Side-chain swaps in a minibinder against a Thermaceae DUF4160 protein

The target was a DUF4160 domain-containing protein from Thermaceae.

Target sequence: MPSRRIGGLRVWIYFNDHRPPHVHVQIGNSEVVFSLSVDGEPIGIREIRGNVKNGEVVRALEMVRQNNDSLLEWWREIHGDC

Starting binder: MSEDFNAKVFLKILKSGNREEAKRYMKEAREKLKKEGDEEELRLFEALMKTMTESGGMAEVFEEMME

All structures and binding outcomes here were predicted by computation, and none was measured.

Trial 1 made the swaps Lys23Leu/Leu44Asn/Glu46Ile, likely an improvement on the starting design. Only position 44, in the binder's third helix, touched the target. Leucine there had rested against the target's helix at Gly55 and Val58; the polar asparagine kept those contacts and reached Asn54 too. The binder's Leu48 also picked up target Val58. A snugger fit along that helix may explain the gain, though no swap was tested alone. This became the running best.

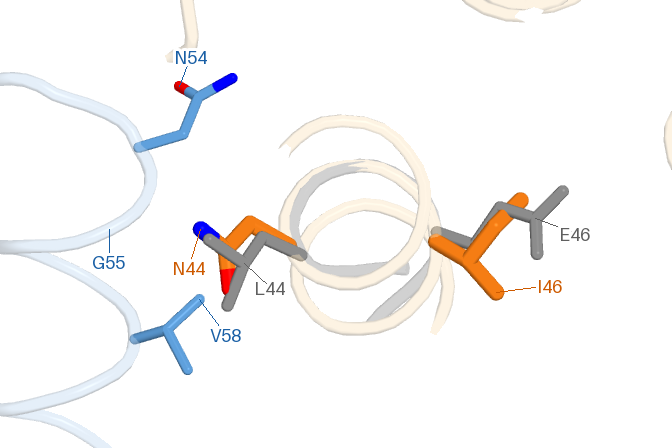
Leu44Asn and Glu46Ile with target Asn54, Gly55 and Val58; old side chains are gray, new ones orange and target residues blue. Each close-up shows one of several predicted models, with close polar atoms joined by dashes; some don't hold up in repeat predictions, and the text doesn't count them.

In trial 2, introducing Lys15Gln/Ala47Thr/Met65Ala raised the predicted affinity. Gln15, in the first helix, kept lysine's hydrogen bond to the backbone of target Arg46, so that bond needed no positive charge. Position 47 traded a faint contact with target Val58 for one with Leu61, and 65 stayed off the interface. Elsewhere, the backbones of binder Phe5 and Ala7 gained hydrogen bonds to target Asn54, and binder Lys8 bonded to the target's Gly50 backbone, suggesting a better-seated N-terminal end. These swaps were carried forward.

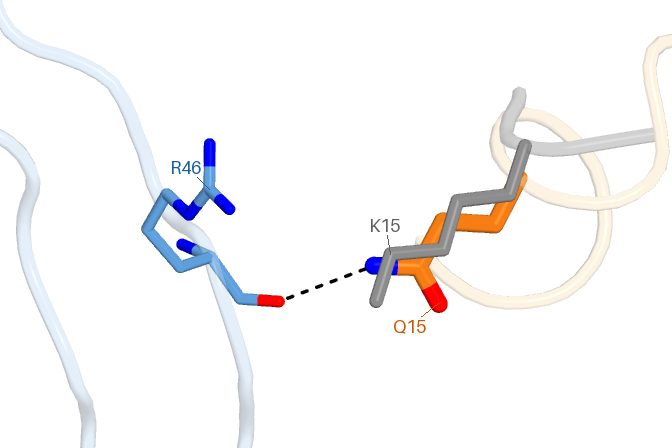
Lys15Gln beside target Arg46.

In trial 3, predicted binding by the Asn6Met/Glu41Ala/Leu48Gln variant fell far behind that of the running best. No reliable complex emerged, leaving only the old contacts to go on. Binder Leu48 had nestled against target Asn54, Val57 and Val58, where a polar amide would be a poor match for the valines. Binder Glu41 had hydrogen-bonded to target Asn54, which alanine's side chain cannot do, while Asn6 had only grazed that residue.

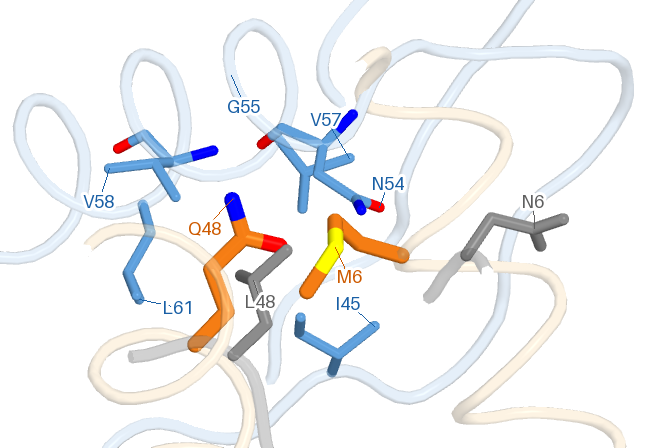
Leu48Gln and Asn6Met, laid onto the earlier design's pose, near target Asn54, Val57 and Val58.

With Phe5Tyr/Leu11Ala/Phe45Arg in trial 4, the binder was expected to bind much less readily. Leu11, in the first helix, had covered Ile45, Glu47 and Ile48 on the target's strand, and the short alanine lost hold of it. Tyr5 lay against target Asn54 without the former backbone hydrogen bond, and the bonds from binder Ala7 and Lys8 disappeared too. Arg45, like phenylalanine, only brushed Asn54. The first helix seems to have lost much of its grip.

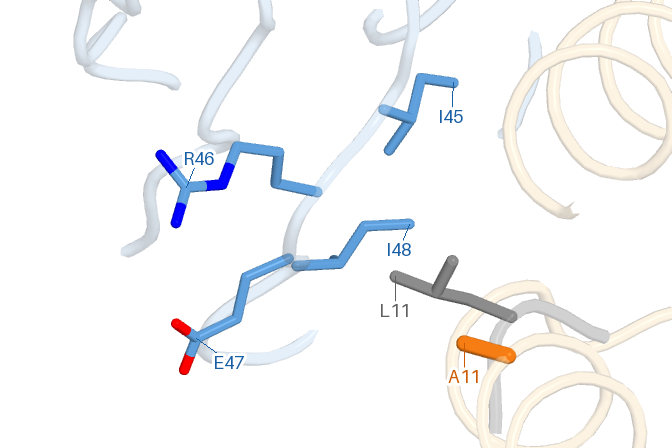
Leu11Ala opposite target Ile45, Arg46, Glu47 and Ile48.

Trial 5, Phe45Met/Glu67Gln, was likely an improvement. Met45 gave up phenylalanine's marginal contact with target Asn54, and the C-terminal residue was clear of the target either way. Binder Phe5 settled against Asn54 and Thr47 against target Val58, but binder Ala7 and Glu41 lost their bonds to Asn54, and Leu11 let go of target Ile48. That mixed exchange does not clearly explain the gain. The variant became the running best.

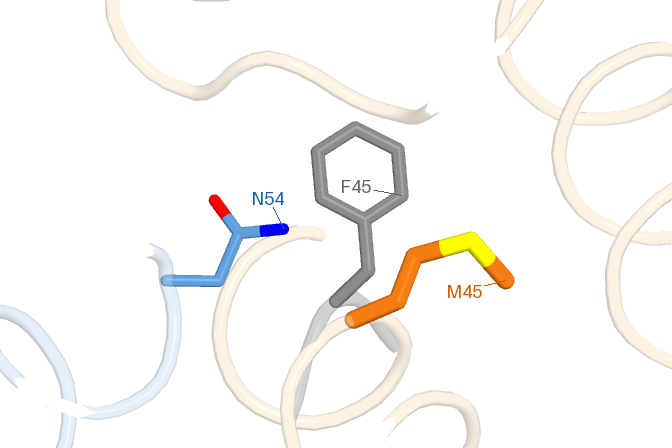
Phe45Met near target Asn54.

Introducing Phe5Asn/Leu11Val/Asn44His in trial 6 lowered the predicted affinity. Asn5 left target Asn54 for Val52, hydrogen-bonding to its backbone. Val11, a carbon shorter than leucine, only skimmed the target strand from Ile45 to Ile48. His44 kept asparagine's contacts and added target Gly55. The looser fit at 11 and the missing ring at 5 were both plausible costs, and the running best stood.

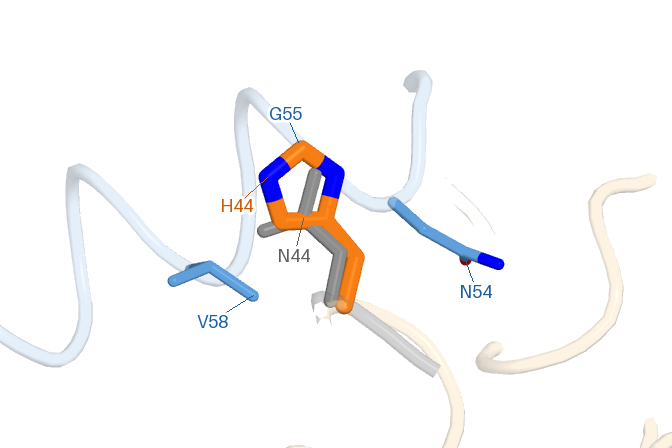
Asn44His facing target Asn54, Gly55 and Val58.

For trial 7, binding by the Phe5Leu/Leu48Tyr/Thr51Gln variant was computed to be far weaker than that of the running best, and its placement on the target was uncertain. Leu48 and Thr51 had sat a helical turn apart, against the target's valines and Leu61 respectively. Larger side chains with polar tips may have crowded this greasy surface, although the ring that lay on target Asn54 was removed at the same time.

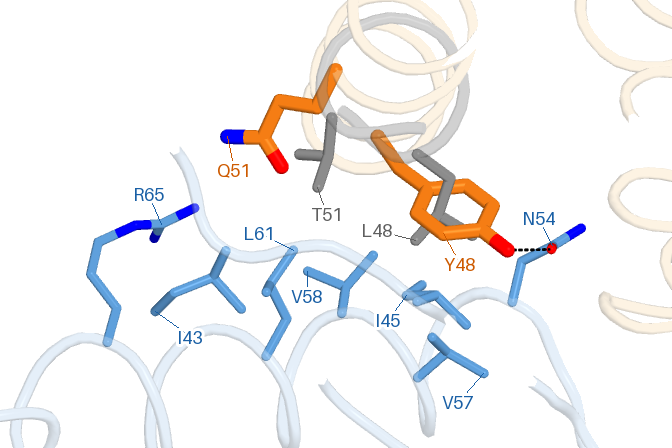
Leu48Tyr and Thr51Gln with target residues including Val57, Val58 and Leu61.

Trial 8 carried Phe5Ser/Gln15Leu/Glu54Ala, and the binder was predicted to bind less readily. Ser5, like asparagine earlier, moved from target Asn54 to Val52 and bonded to its backbone. Leu15, lacking a polar group, lost the hydrogen bond to the target's Arg46 backbone, and binder Leu11 slipped off target Ile45. Binder position 54 still only grazed target Pro42. Restored bonds from binder Ala7 and Glu41 to target Asn54 apparently did not compensate.

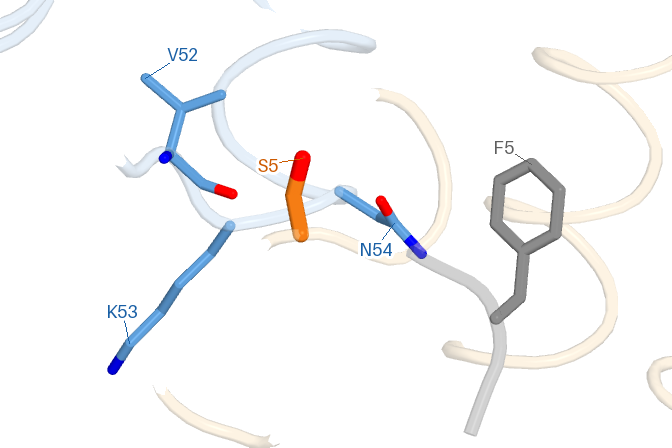
Phe5Ser, with the old binder laid onto the new pose, near target Val52, Lys53 and Asn54.

Trial 9, Asn6Glu/Leu48Asp/Thr51Ser, was likely a major setback. The complex could not be modelled with confidence. Asn6 had made no lasting contact, which points toward the other swaps. Aspartate at 48 would press a charge against target Val57 and Val58, costly because it must shed water to get there. Serine at 51 lacks the methyl group that may have helped threonine meet target Leu61.

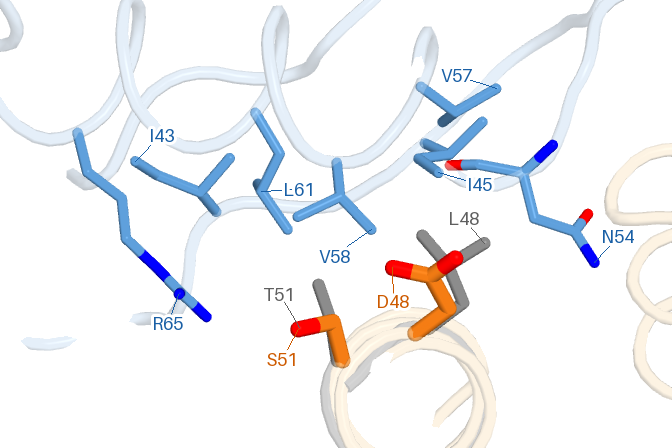
Leu48Asp and Thr51Ser, laid onto the earlier design's pose, near target Val57, Val58 and Leu61.

In trial 10, introducing Phe5Tyr/Lys8Leu/Leu48Gln sharply lowered the predicted affinity. The binder adopted a different pose, in which Gln48 touched target Asn54 and Val58 but missed Val57. Leu8 lost lysine's bond to the target's Gly50 backbone and spread over Ile48, Val52 and Val57. Tyr5 retained phenylalanine's contacts. Poorer hydrophobic contact at binder position 48 was again a reasonable suspect.

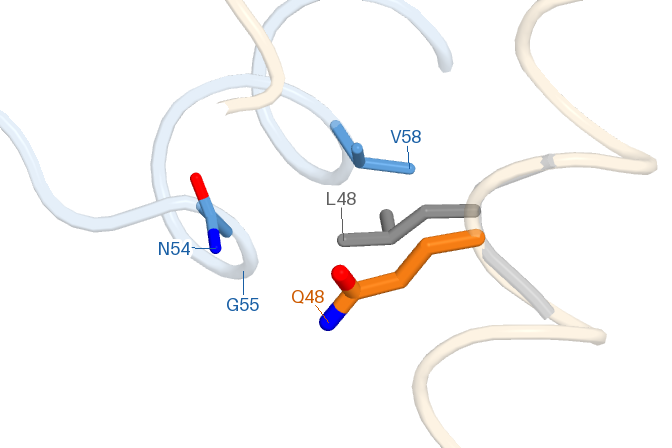
Leu48Gln, with the old binder laid onto the new pose, beside target Asn54, Gly55 and Val58.

In trial 11, modelled binding by the Lys8Leu/Glu54Lys/Ser55Arg variant resembled that of the running best. Leu8 stayed on target Ile48 without the Gly50 bond, and binder Lys54 remained peripheral. Where Ser55 had only brushed the target, arginine lay along residues 41 to 44, bonded to the Leu36 and Pro42 backbones and formed a salt bridge with the target's Glu41. Such polar contacts compete with water and may have added little, or they may have offset a loss at 8. The swaps were not kept.

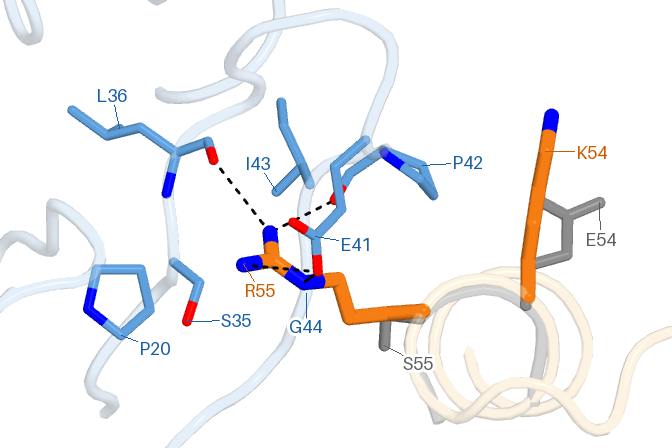
Ser55Arg and Glu54Lys near target Leu36, Glu41, Pro42, Ile43 and Gly44.

Given Ala7Met/Leu11Arg/Asn44Phe in trial 12, the binder was expected to bind far less readily. Met7 reached target Ile48 and Val57, and Phe44 added Gly55 to asparagine's contacts, but the charged Arg11 hardly engaged the strand that leucine had covered. Binder Gln15 lost its bond to target Arg46, Met52 lost target Ile45, and Phe5 no longer lay against Asn54. The added bulk or the charge may have unseated these neighbours.

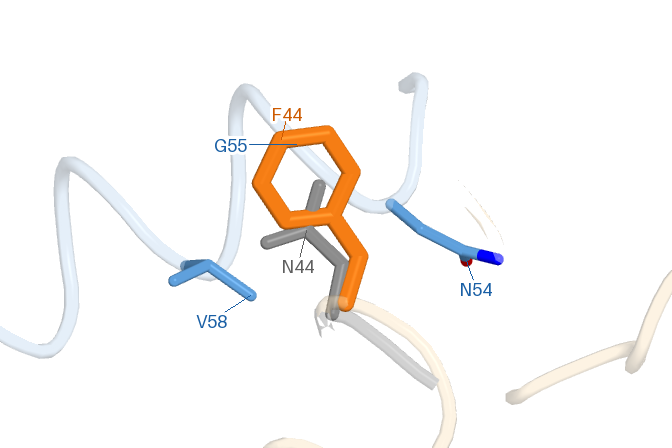
Asn44Phe facing target Asn54, Gly55 and Val58.

Trial 13, Phe5Leu/Lys8Arg/Leu48Thr, was likely a large step backward. Arg8 preserved lysine's contact with target Ile48 and its bond to the Gly50 backbone. Leu5, however, made only glancing contact with target Asn54, and the shorter Thr48 scarcely reached Asn54, Val57 or Val58. Both ways of holding the target's helix had thinned, which probably outweighed new contacts from binder Thr51 and Ser55 to its strand.

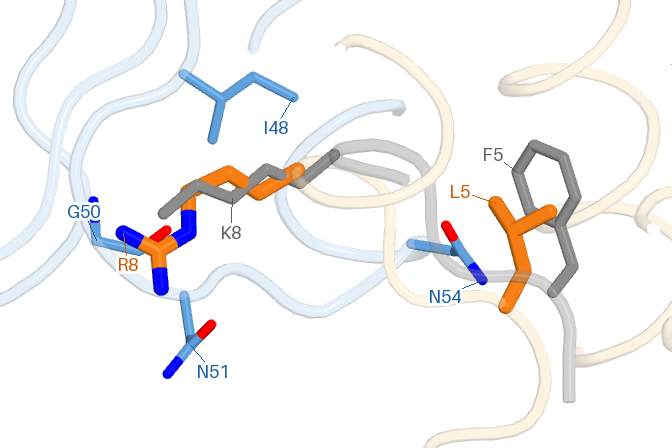
Lys8Arg and Phe5Leu near target Ile48, Gly50, Asn51 and Asn54.

Introducing Leu11Ile/Gln15Glu/Leu48Gln in trial 14 greatly reduced the predicted affinity, and no trustworthy arrangement was found. Glutamine again replaced the leucine that had met the target's valines. Glutamate at 15 would normally be unable to donate a hydrogen bond to the target's Arg46 backbone, and isoleucine changed the shape presented to target Ile45 and Glu47. Their separate effects could not be told apart.

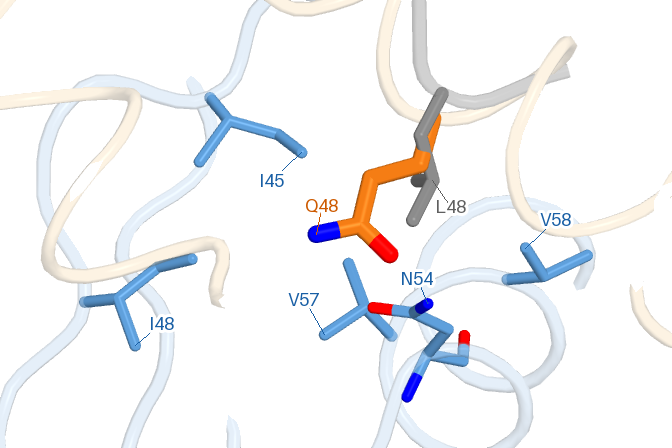
Leu48Gln with target Ile45, Ile48, Asn54, Val57 and Val58.

In trial 15, predicted binding by the Asn18Asp/Gly56Met variant was about level with that of the running best. Neither position 18, in a binder loop, nor 56, in the third helix, engaged the target before or after. Extra charge and bulk seemed tolerated there, and the running best was retained.

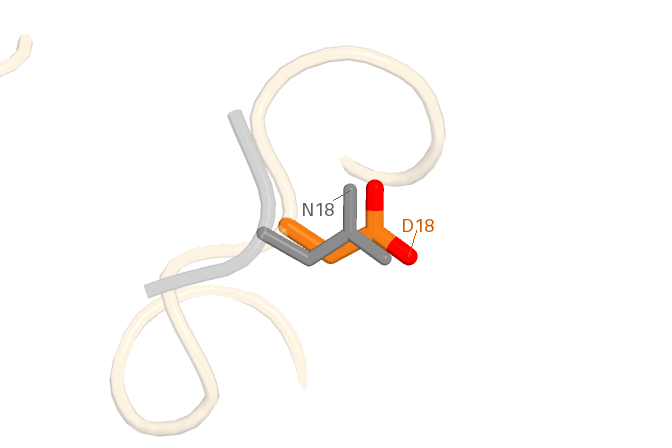
Asn18Asp, with no target residue close enough to be drawn.

With Asn6Ser/Asn18Asp in trial 16, the binder was expected to bind as before. Both were swaps between small polar loop residues that had no persistent contact with the target, so little was at stake. Neither was carried forward.

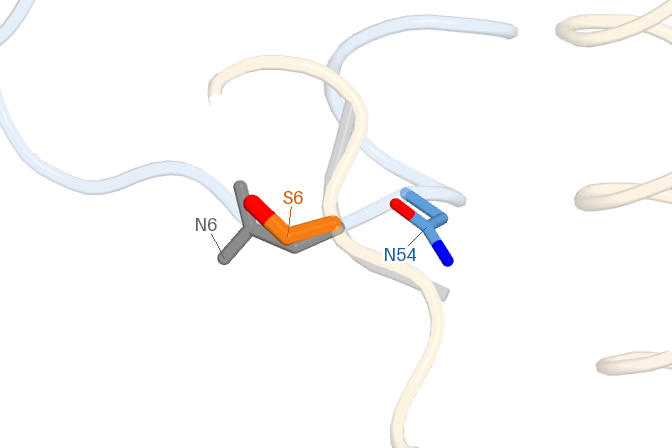
Asn6Ser near target Asn54.

Trial 17, Phe5Tyr/Ala7Lys, was likely a severe setback. Ala7 had only brushed target Ile48 and Asn54, whereas lysine stretched across Ile48, Val52 and Val57 and hydrogen-bonded to Asn54 and the Val52 backbone. Meanwhile Tyr5 came away from the target, binder Leu11 lost target Ile45, and Gln15 lost its bond to target Arg46. As with methionine earlier, a long side chain at 7 may have made its own contacts at the expense of the rest of the first helix.

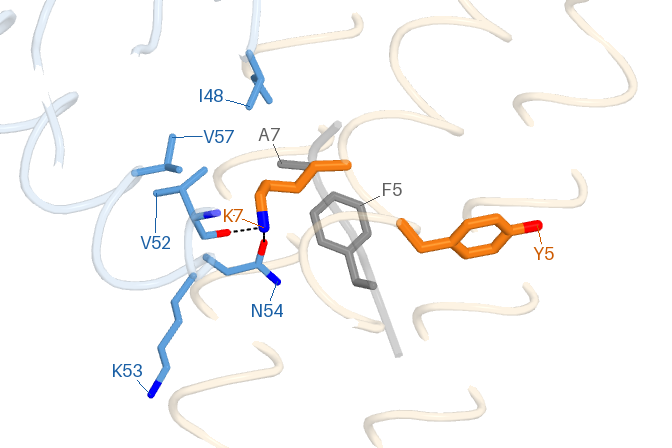
Ala7Lys and Phe5Tyr near target Ile48, Val52, Asn54 and Val57.

In trial 18, introducing Asn44Val/Thr47Ile/Ser55Tyr left the predicted affinity about the same. Val44 kept asparagine's contacts and added target Gly55, Ile47 stayed on target Val58, and Tyr55 reached target Ser35 and Gly44. These positions apparently accepted more hydrophobic side chains without a net benefit, so the running best did not change.

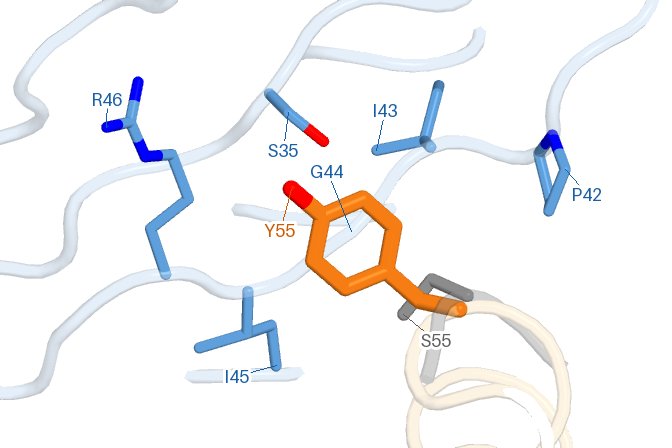
Ser55Tyr with target residues including Ser35, Pro42 and Gly44.

In trial 19, binding by the Glu21Ala/Thr47Pro/Lys50Arg variant was predicted to trail that of the running best by a wide margin. Positions 21 and 50 stayed off the interface, while Pro47 lost threonine's contact with target Val58. Proline cannot donate the backbone hydrogen bond that a helix needs, so it may have distorted the third helix right beside binder Leu48.

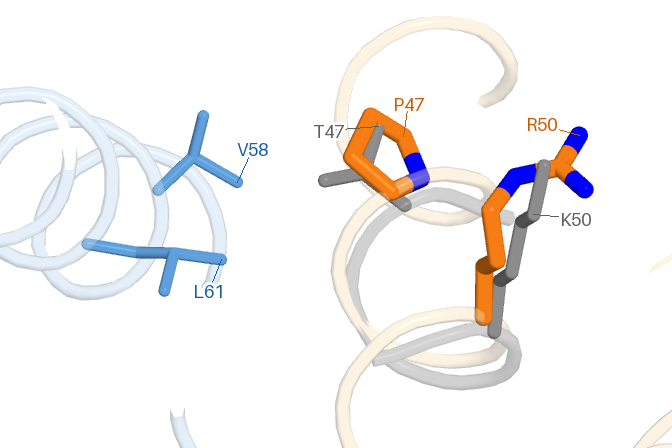
Thr47Pro and Lys50Arg near target Val58 and Leu61.

The best design overall came from trial 5 and carried Lys15Gln/Lys23Leu/Leu44Asn/Phe45Met/Glu46Ile/Ala47Thr/Met65Ala/Glu67Gln. Its interface was modelled with confidence, and it was predicted to bind far better than the starting design.

Final binder: MSEDFNAKVFLKILQSGNREEALRYMKEAREKLKKEGDEEELRNMITLMKTMTESGGMAEVFEEAMQ

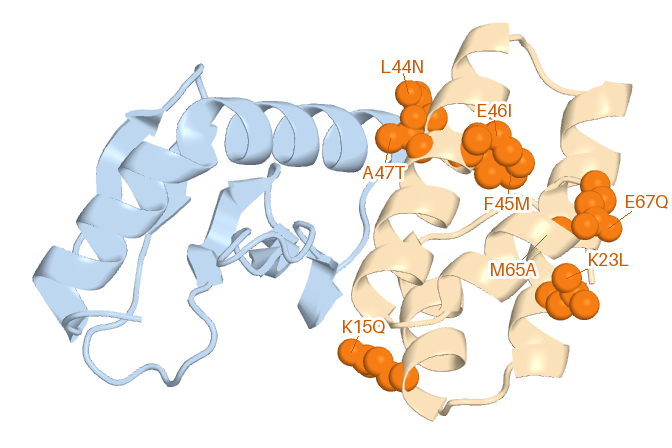
The final complex, with the target pale blue, the binder pale orange and side chains that differ from the start as orange spheres.

Because swaps came in groups, the lessons rest on recurring patterns. The predictions favored a binder that covered both the target's helix, from Asn54 to Leu61, and its strand, from Ile45 to Ile48. Leucine at binder position 48, against target Val57 and Val58, gave the clearest pattern: every variant with glutamine, aspartate, threonine or tyrosine there fared far worse. Leu11 on the strand and Phe5 on target Asn54 were also preferred, as every variant replacing either lost ground, even with similar side chains.

Around these, the favored design had a hydrogen-bond donor at 15 for the target's Arg46 backbone, Lys8 along target Ile48, Thr51 against target Leu61 and Met52 against target Ile45. There was more freedom at 44 (asparagine or valine), 47 (threonine or isoleucine), 8 and 55, though extra contacts at 55 brought no net predicted gain. The predictions argued against polar or ill-fitting side chains at 48, small or charged ones at 11, long ones at 7, and proline at 47.